Designing a minibinder for a YgjP-like metallopeptidase

The target is a bacterial YgjP-like metallopeptidase domain-containing protein.

Target sequence: MRTRKPPPRFVIRVRQKRRSALVGTHAAYKKHKETARELVHRKLTEHNAHYALAFGKVAIRNQRTRWGSCSKKGNLNFHYRIALLPEHLADYVIVHELCHLAEFNHSKKFWSLVAQTIPDHRARRKVLKGYTTRKT

Starting binder sequence: QNIDLSPLVVYFTFDGQRYIIDINDEVEMLYIDDGDPLFGQSVDDPSPEVRAAVEEAIRLARQ

The two are predicted to dock like this:
């Protein structure tokens, strides 16, 4: 019988990636940031009429790797490219982050919440992956 | 005083937890790396130990 040593507390393994599918130019970020902010707040209001969840700050970012994120404090971040998505994909990104305010995981319960307004979330996620790998 | 905000994506492990640092355009984002390629769990207020690990990870990535 083999036993595993516990990992050292201070193991730092660094892997740098300079390319990302989502990164836009600074000029594109500045150009679309306020349109994205307006879209995100409007869609948050629309969808949150159903979910009635409290959230904190909302920010529009140009992060390289993610369409959106939620923190444990309920702060929401969205990529500016959400303004360039077809509306039904933007809806999915918004609802995904809203539902994390209630379920901070990807459990069956989390997906049940998403499905209350977006029953086809699996199909939308598959299409959204294509936008992550597309340029522009 | 001046923070280097040159674009950078760094994956690192500290204390058994996987993290992603994503620096771009005046912002430094810290995520828990849970394997989801589309959405993140952001960390707004990391502990002093995690903050130190982030700074060290950035330093190693830029050397």

All structures and binding outcomes here are computed predictions, and none has been checked by experiment.

1. What does D15N do to a binder loop residue that holds target R9 by a salt bridge and a backbone hydrogen bond? Predicted binding is about the same, so the starting design remains the template, the design on which the next change is made. The neutral asparagine only grazes R9. Since both bonds go at no clear cost, this pairing probably contributes little.

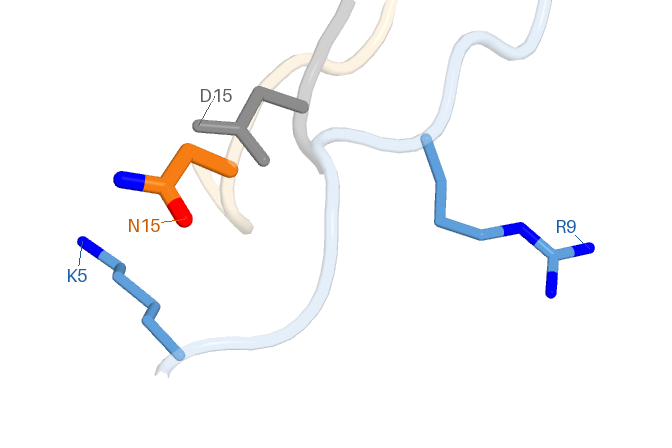
D15N is shown near target K5 and R9, with the old side chain in gray, the new one in orange and target residues in blue. Only one of the repeated predictions is pictured each time, with dashes for its possible hydrogen bonds; the text counts only contacts that most of the models share.

2. Binder M29, in the third strand, lies against target R61 and N77, so what follows from M29I? The change is predicted to weaken binding and is dropped. Isoleucine finds no lasting contact, the binder's contacts around target R61 rearrange, and binder Y31 loses its packing against target R66. A shorter side chain that branches near the backbone may lack the reach of flexible methionine.

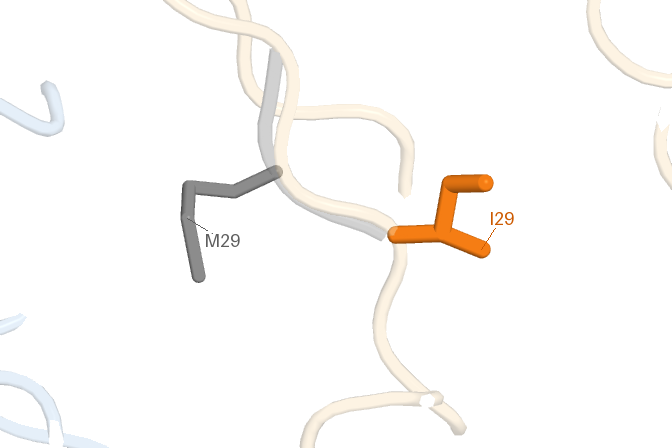
M29I is shown with the old binder laid onto the new pose and no target residue near enough to draw.

3. How does the binder respond to E49A, at a helix position that forms a salt bridge with target R9? Predicted binding is essentially unchanged, and the template keeps E49. Alanine has no consistent contact with the target. As in the first trial, losing one acidic partner of R9 seems to matter little, perhaps because the other is still available.

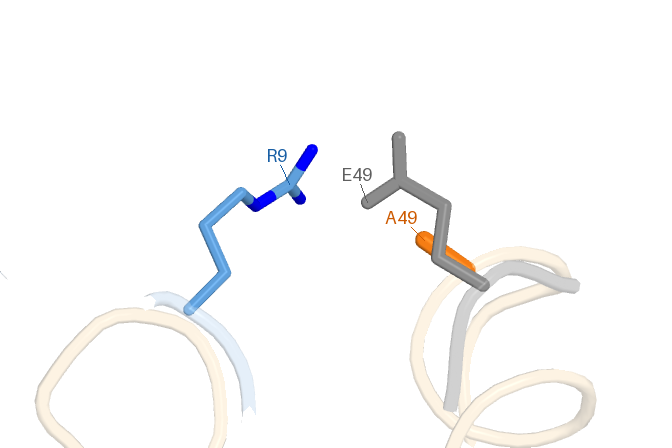
E49A is shown with target R9.

4. What happens with D36E, in a binder loop where aspartate touches target H106, forms a salt bridge with R125 and hydrogen-bonds through its backbone to R66? Predicted binding is stronger, and this design becomes the template. Glutamate keeps the H106 and R125 contacts and reaches target W111, while the bond to R66 goes. Elsewhere, binder D22 gains hydrogen bonds to target Q63. The extra methylene probably lets the acid meet the tryptophan without leaving the arginine, though the adjustment around D22 may also help.

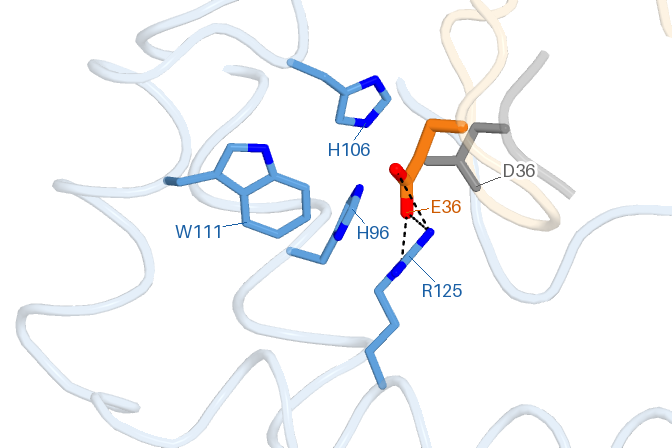
D36E is shown among target H96, H106, W111 and R125.

5. Binder Y31, in the third strand, rests on target R66 and S69, so how does Y31E fare? Predicted binding is much weaker, and the change is discarded. The variant cannot be placed reliably on the target, so its contacts are unknown. An acid beside an arginine might look attractive, but it apparently cannot replace the broad surface of the tyrosine ring.

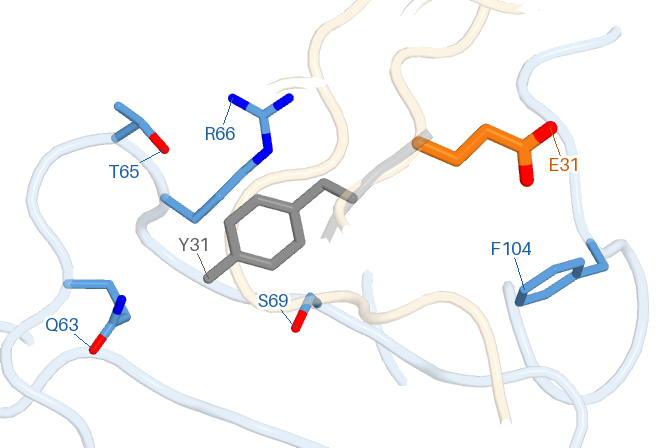
The Y31E variant is laid onto the earlier design's pose, beside target Q63, T65, R66, S69 and F104.

6. What if Y31H puts a different ring in place of the binder tyrosine that meets target R66 and S69? This is predicted to weaken binding greatly, and Y31 stays. Histidine holds no stable contact with the target, and binder D22 loses its hydrogen bonds to target Q63. Being aromatic seems insufficient here: the smaller, more polar ring probably cannot fill the space that tyrosine occupies.

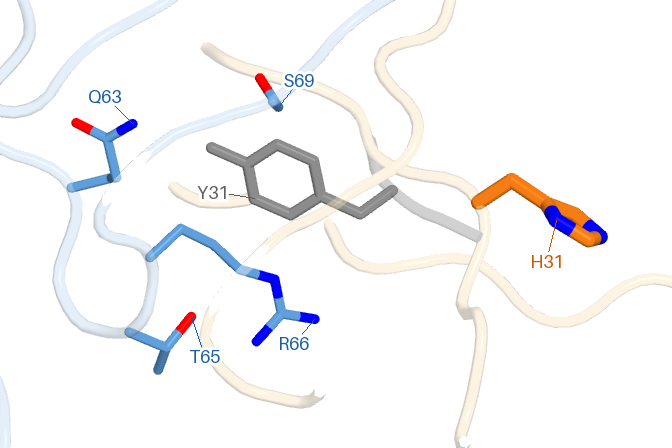
Y31H is shown with target Q63, T65, R66 and S69.

7. What comes of F12Y, which adds a hydroxyl to a ring in the binder's first strand that sits against target F10 and I12? Predicted binding is far weaker, so the template keeps phenylalanine. Tyrosine still meets I12 but loses F10, and binder D22 again gives up its bonds to target Q63. Both of the ring's original partners are hydrophobic, so a likely cause is the cost of fitting a polar group between nonpolar surfaces.

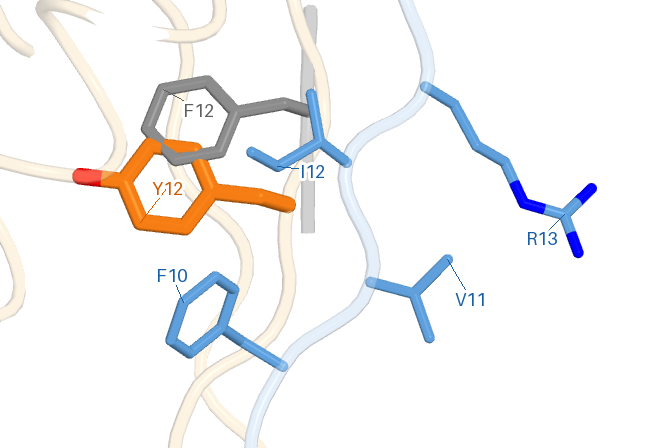
F12Y is shown alongside target F10, V11, I12 and R13.

8. Does Y11F matter, given that binder Y11 only brushes target I12 through R15 and R18? Predicted binding stays level, and the change is not kept. F11 forms backbone hydrogen bonds with target R13 and V14 and touches Q16, while binder E36 loses contact with target W111. The hydroxyl appears dispensable, and the closer strand pairing brings no clear net benefit.

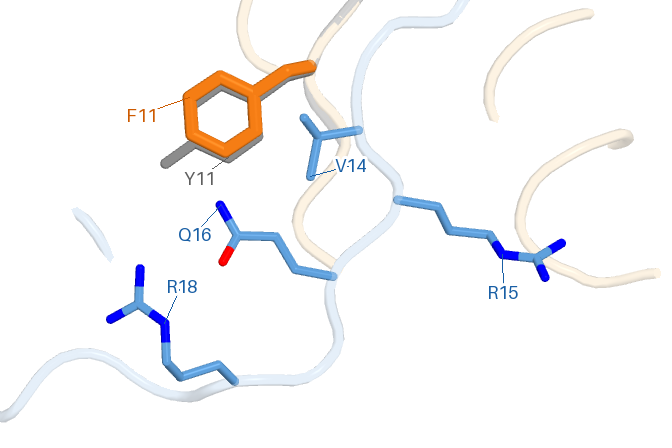
Y11F is shown with target V14, R15, Q16 and R18.

9. What is the effect of D22Q in the binder's second strand, where aspartate hydrogen-bonds to target Q63 and T65 and to the backbone of R64 and T65? Predicted binding is weaker, and D22 is retained. Glutamine keeps only the contact with R64 and the bond to its backbone. A short carboxylate can accept hydrogen bonds from several closely spaced donors, and the longer, neutral amide probably fits this target loop less well.

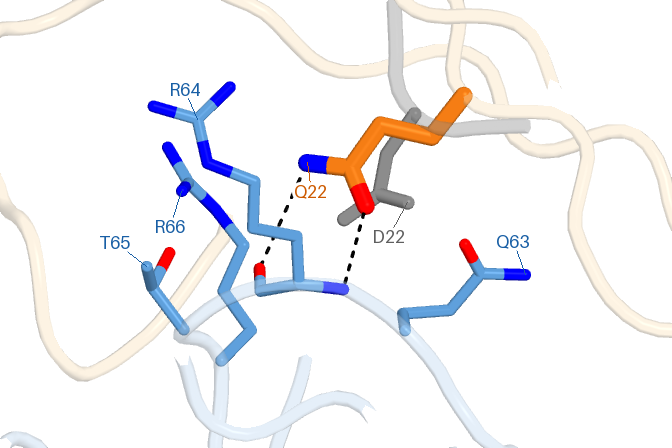
D22Q is shown beside target Q63, R64, T65 and R66.

10. Binder Q41, in the fourth strand, leans on target F104, so what does Q41E bring? It is predicted to strengthen binding and joins D36E in the template. Glutamate stays against F104 and adds a salt bridge to target K72. Binder D25 and V27 gain contacts with target Y29 and Q63, respectively, although binder G40 loses its backbone bonds to target G68 and C70. The likely benefit is a charge that complements the lysine with almost no change in side-chain shape.

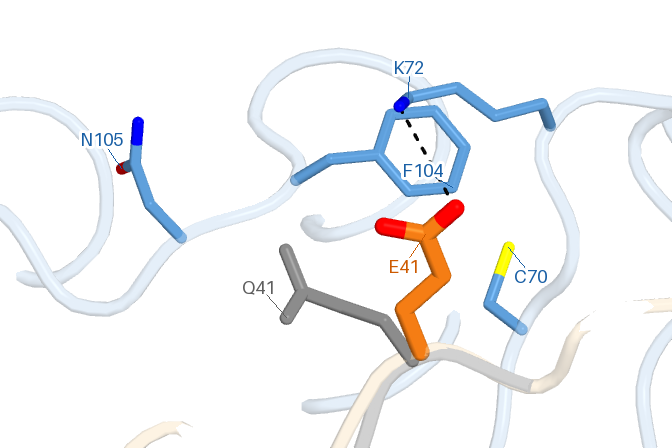
Q41E is shown with target C70, K72, F104 and N105.

11. How does E41Y compare with the binder glutamate that now contacts target K72 and F104? Predicted binding is much weaker, and E41 stays. Tyrosine touches target H100, F104, N105 and H106 and hydrogen-bonds to the last two, but the K72 salt bridge is gone, as are the bonds from binder D22 to target Q63. The new contacts apparently cannot repay the lost charge pair and the shifts needed to accommodate a bulky ring.

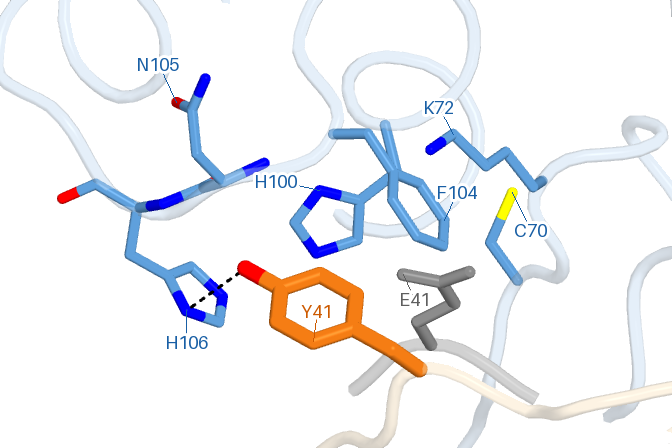
E41Y is shown among target C70, K72, H100, F104, N105 and H106.

12. What about D22N, which keeps the size of the binder aspartate bonded to target Q63, R64 and T65 but removes its charge? The change is predicted to weaken binding sharply and is set aside. Asparagine still touches Q63 and R64 and bonds to the R64 backbone, but the hydrogen bonds to Q63 and T65 disappear. Taken with D22Q, this suggests that the site needs the carboxylate itself, since either amide swaps an accepting oxygen for a donor group.

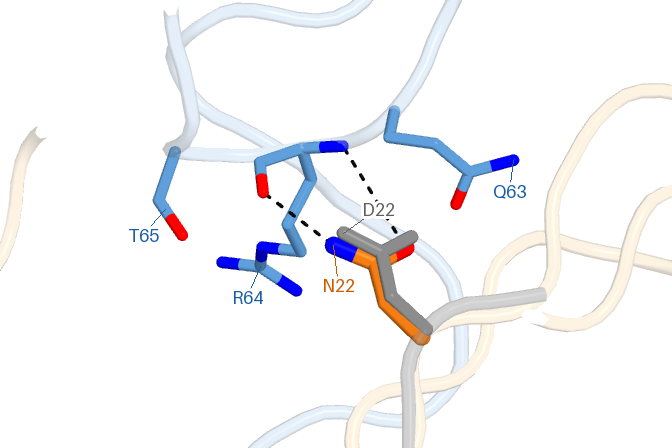
D22N is shown with target Q63, R64 and T65.

13. Does I3E make a difference near the binder's N-terminus, where isoleucine has no regular target partner? Predicted binding is about the same, and the template is unchanged. Glutamate finds no partner either. A few hydrogen bonds shift elsewhere, but this loop position probably lies too far from the target for its charge to count.

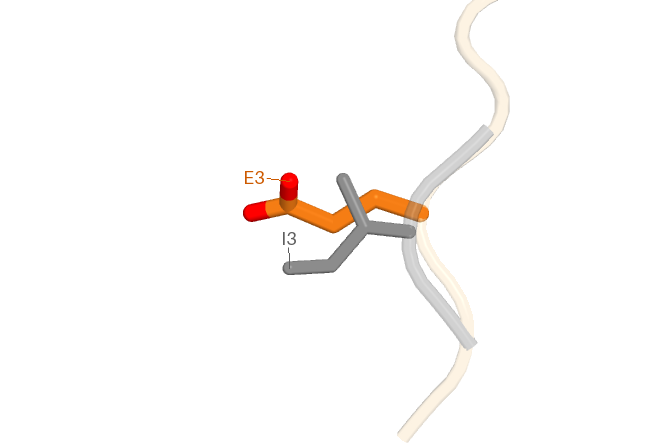
I3E is shown with no target residue close enough to draw.

14. Binder L38 sits in a loop against target S20, T65, W67 and T132, with a backbone bond to W67, so what does L38F do? Predicted binding is comparable, and leucine stays. Phenylalanine trades target S20 for L22 and keeps the other contacts, including the backbone bond. The site seems to have room for either hydrophobic side chain, without rewarding the extra bulk.

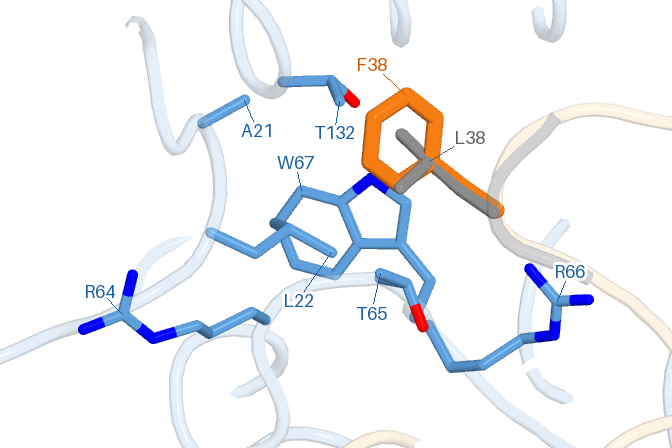
L38F is shown among target A21, L22, R64, T65, R66, W67 and T132.

15. What results from E49Q, which neutralizes the binder helix glutamate paired with target R9 while keeping its length? There is no clear shift in predicted binding, and the change is not carried forward. Glutamine makes no persistent target contact. This agrees with E49A and suggests that neither charge nor length is important at this position.

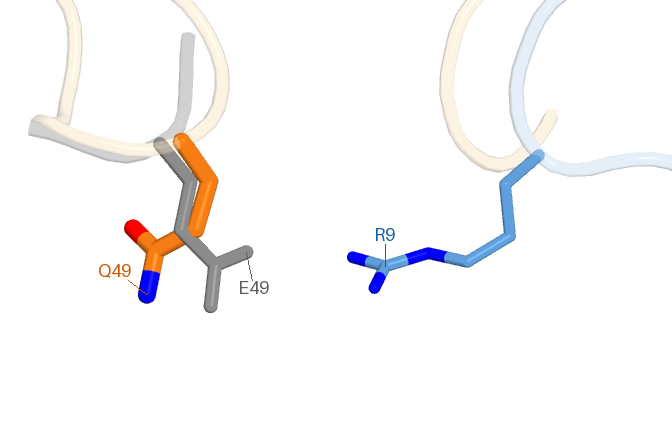
E49Q is shown with target R9.

16. How does the charge reversal E56K play out where the binder's helix touches target F10? Predicted binding holds steady, and the template keeps E56. Lysine also lies against F10, while binder R18 comes near the like-charged target R13 without an evident net penalty. The F10 contact probably uses the hydrocarbon part of the side chain, which both residues offer.

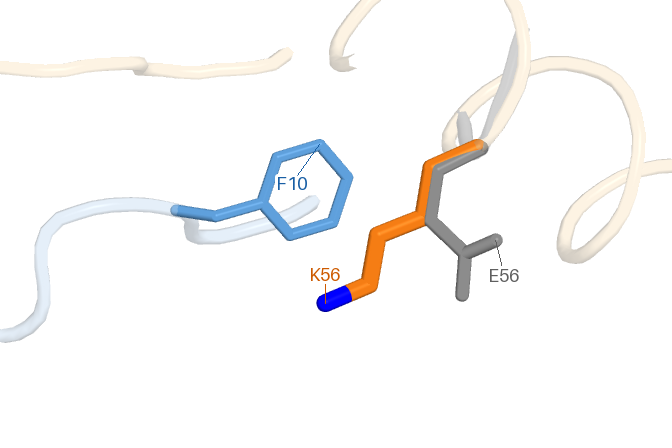
E56K is shown with target F10.

17. What does L60R do farther along the binder's helix, where leucine meets target F10 and I12? Predicted binding is much as before, so L60 remains. Arginine touches the same two residues, perhaps with its hydrocarbon stem while its charged tip stays in water. That freedom could explain why a polar group is tolerated here but not on the rigid ring of binder F12.

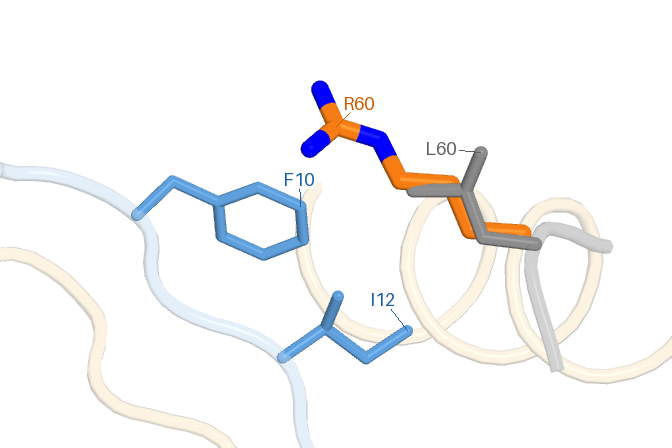
L60R is shown beside target F10 and I12.

18. What happens when Y31D puts a short acid in place of the binder ring that lies against target R66 and S69? Predicted binding is far weaker, and the template keeps tyrosine. No dependable bound arrangement emerges, so there are no new contacts to interpret. Together with Y31E and Y31H, the result suggests that this position needs a large, mostly nonpolar ring.

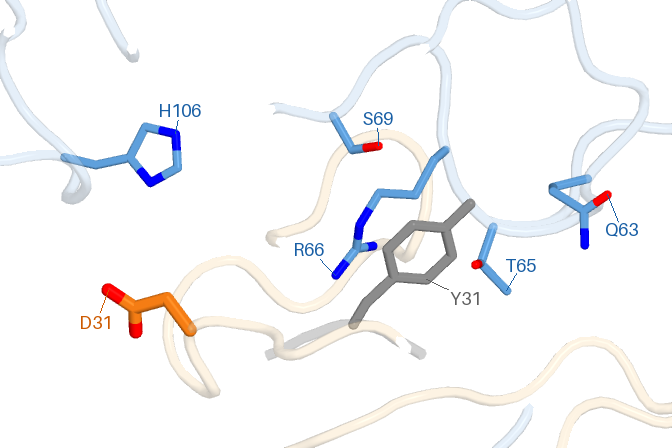
The Y31D variant is laid onto the earlier design's pose, beside target Q63, T65, R66, S69 and H106.

The best design is the template from trial 10, which carries D36E and Q41E. Its predicted binding is much stronger than that of the starting design, and its interface is modelled with confidence.

Final binder sequence: QNIDLSPLVVYFTFDGQRYIIDINDEVEMLYIDDGEPLFGESVDDPSPEVRAAVEEAIRLARQ

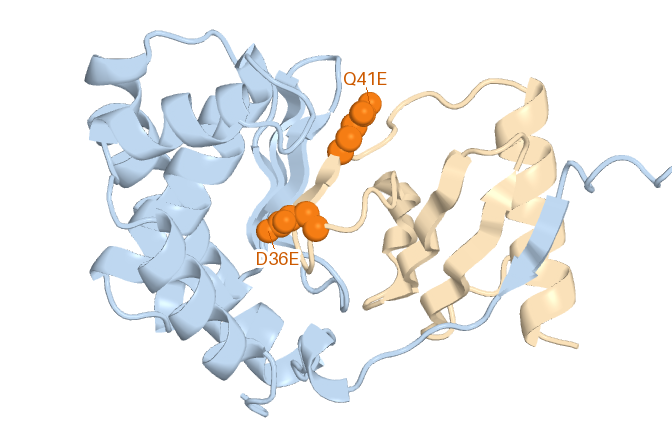
The final complex is shown with the target in pale blue, the binder in pale orange and the side chains changed by D36E and Q41E as orange spheres.

What, then, does this target want from a binder? The predictions favor keeping an aspartate at binder position 22 to bond with the target's Q63 to T65 loop, a tyrosine at 31 against target R66 and S69, and a nonpolar phenylalanine at 12 against target F10 and I12. They also favor glutamate at binder position 36, reaching target H106, W111 and R125, and at 41, pairing with target K72. Either leucine or phenylalanine serves at binder position 38, beside target W67.

The predictions disfavor amides at binder position 22, acids or histidine at 31, tyrosine at 12 or 41, and isoleucine in place of M29. They are largely indifferent to the changes tried at binder positions 3, 11, 15, 49, 56 and 60. The modelled value of a contact thus depends on where it sits: a salt bridge to target K72 accompanies stronger predicted binding, whereas either one to target R9 can be spared.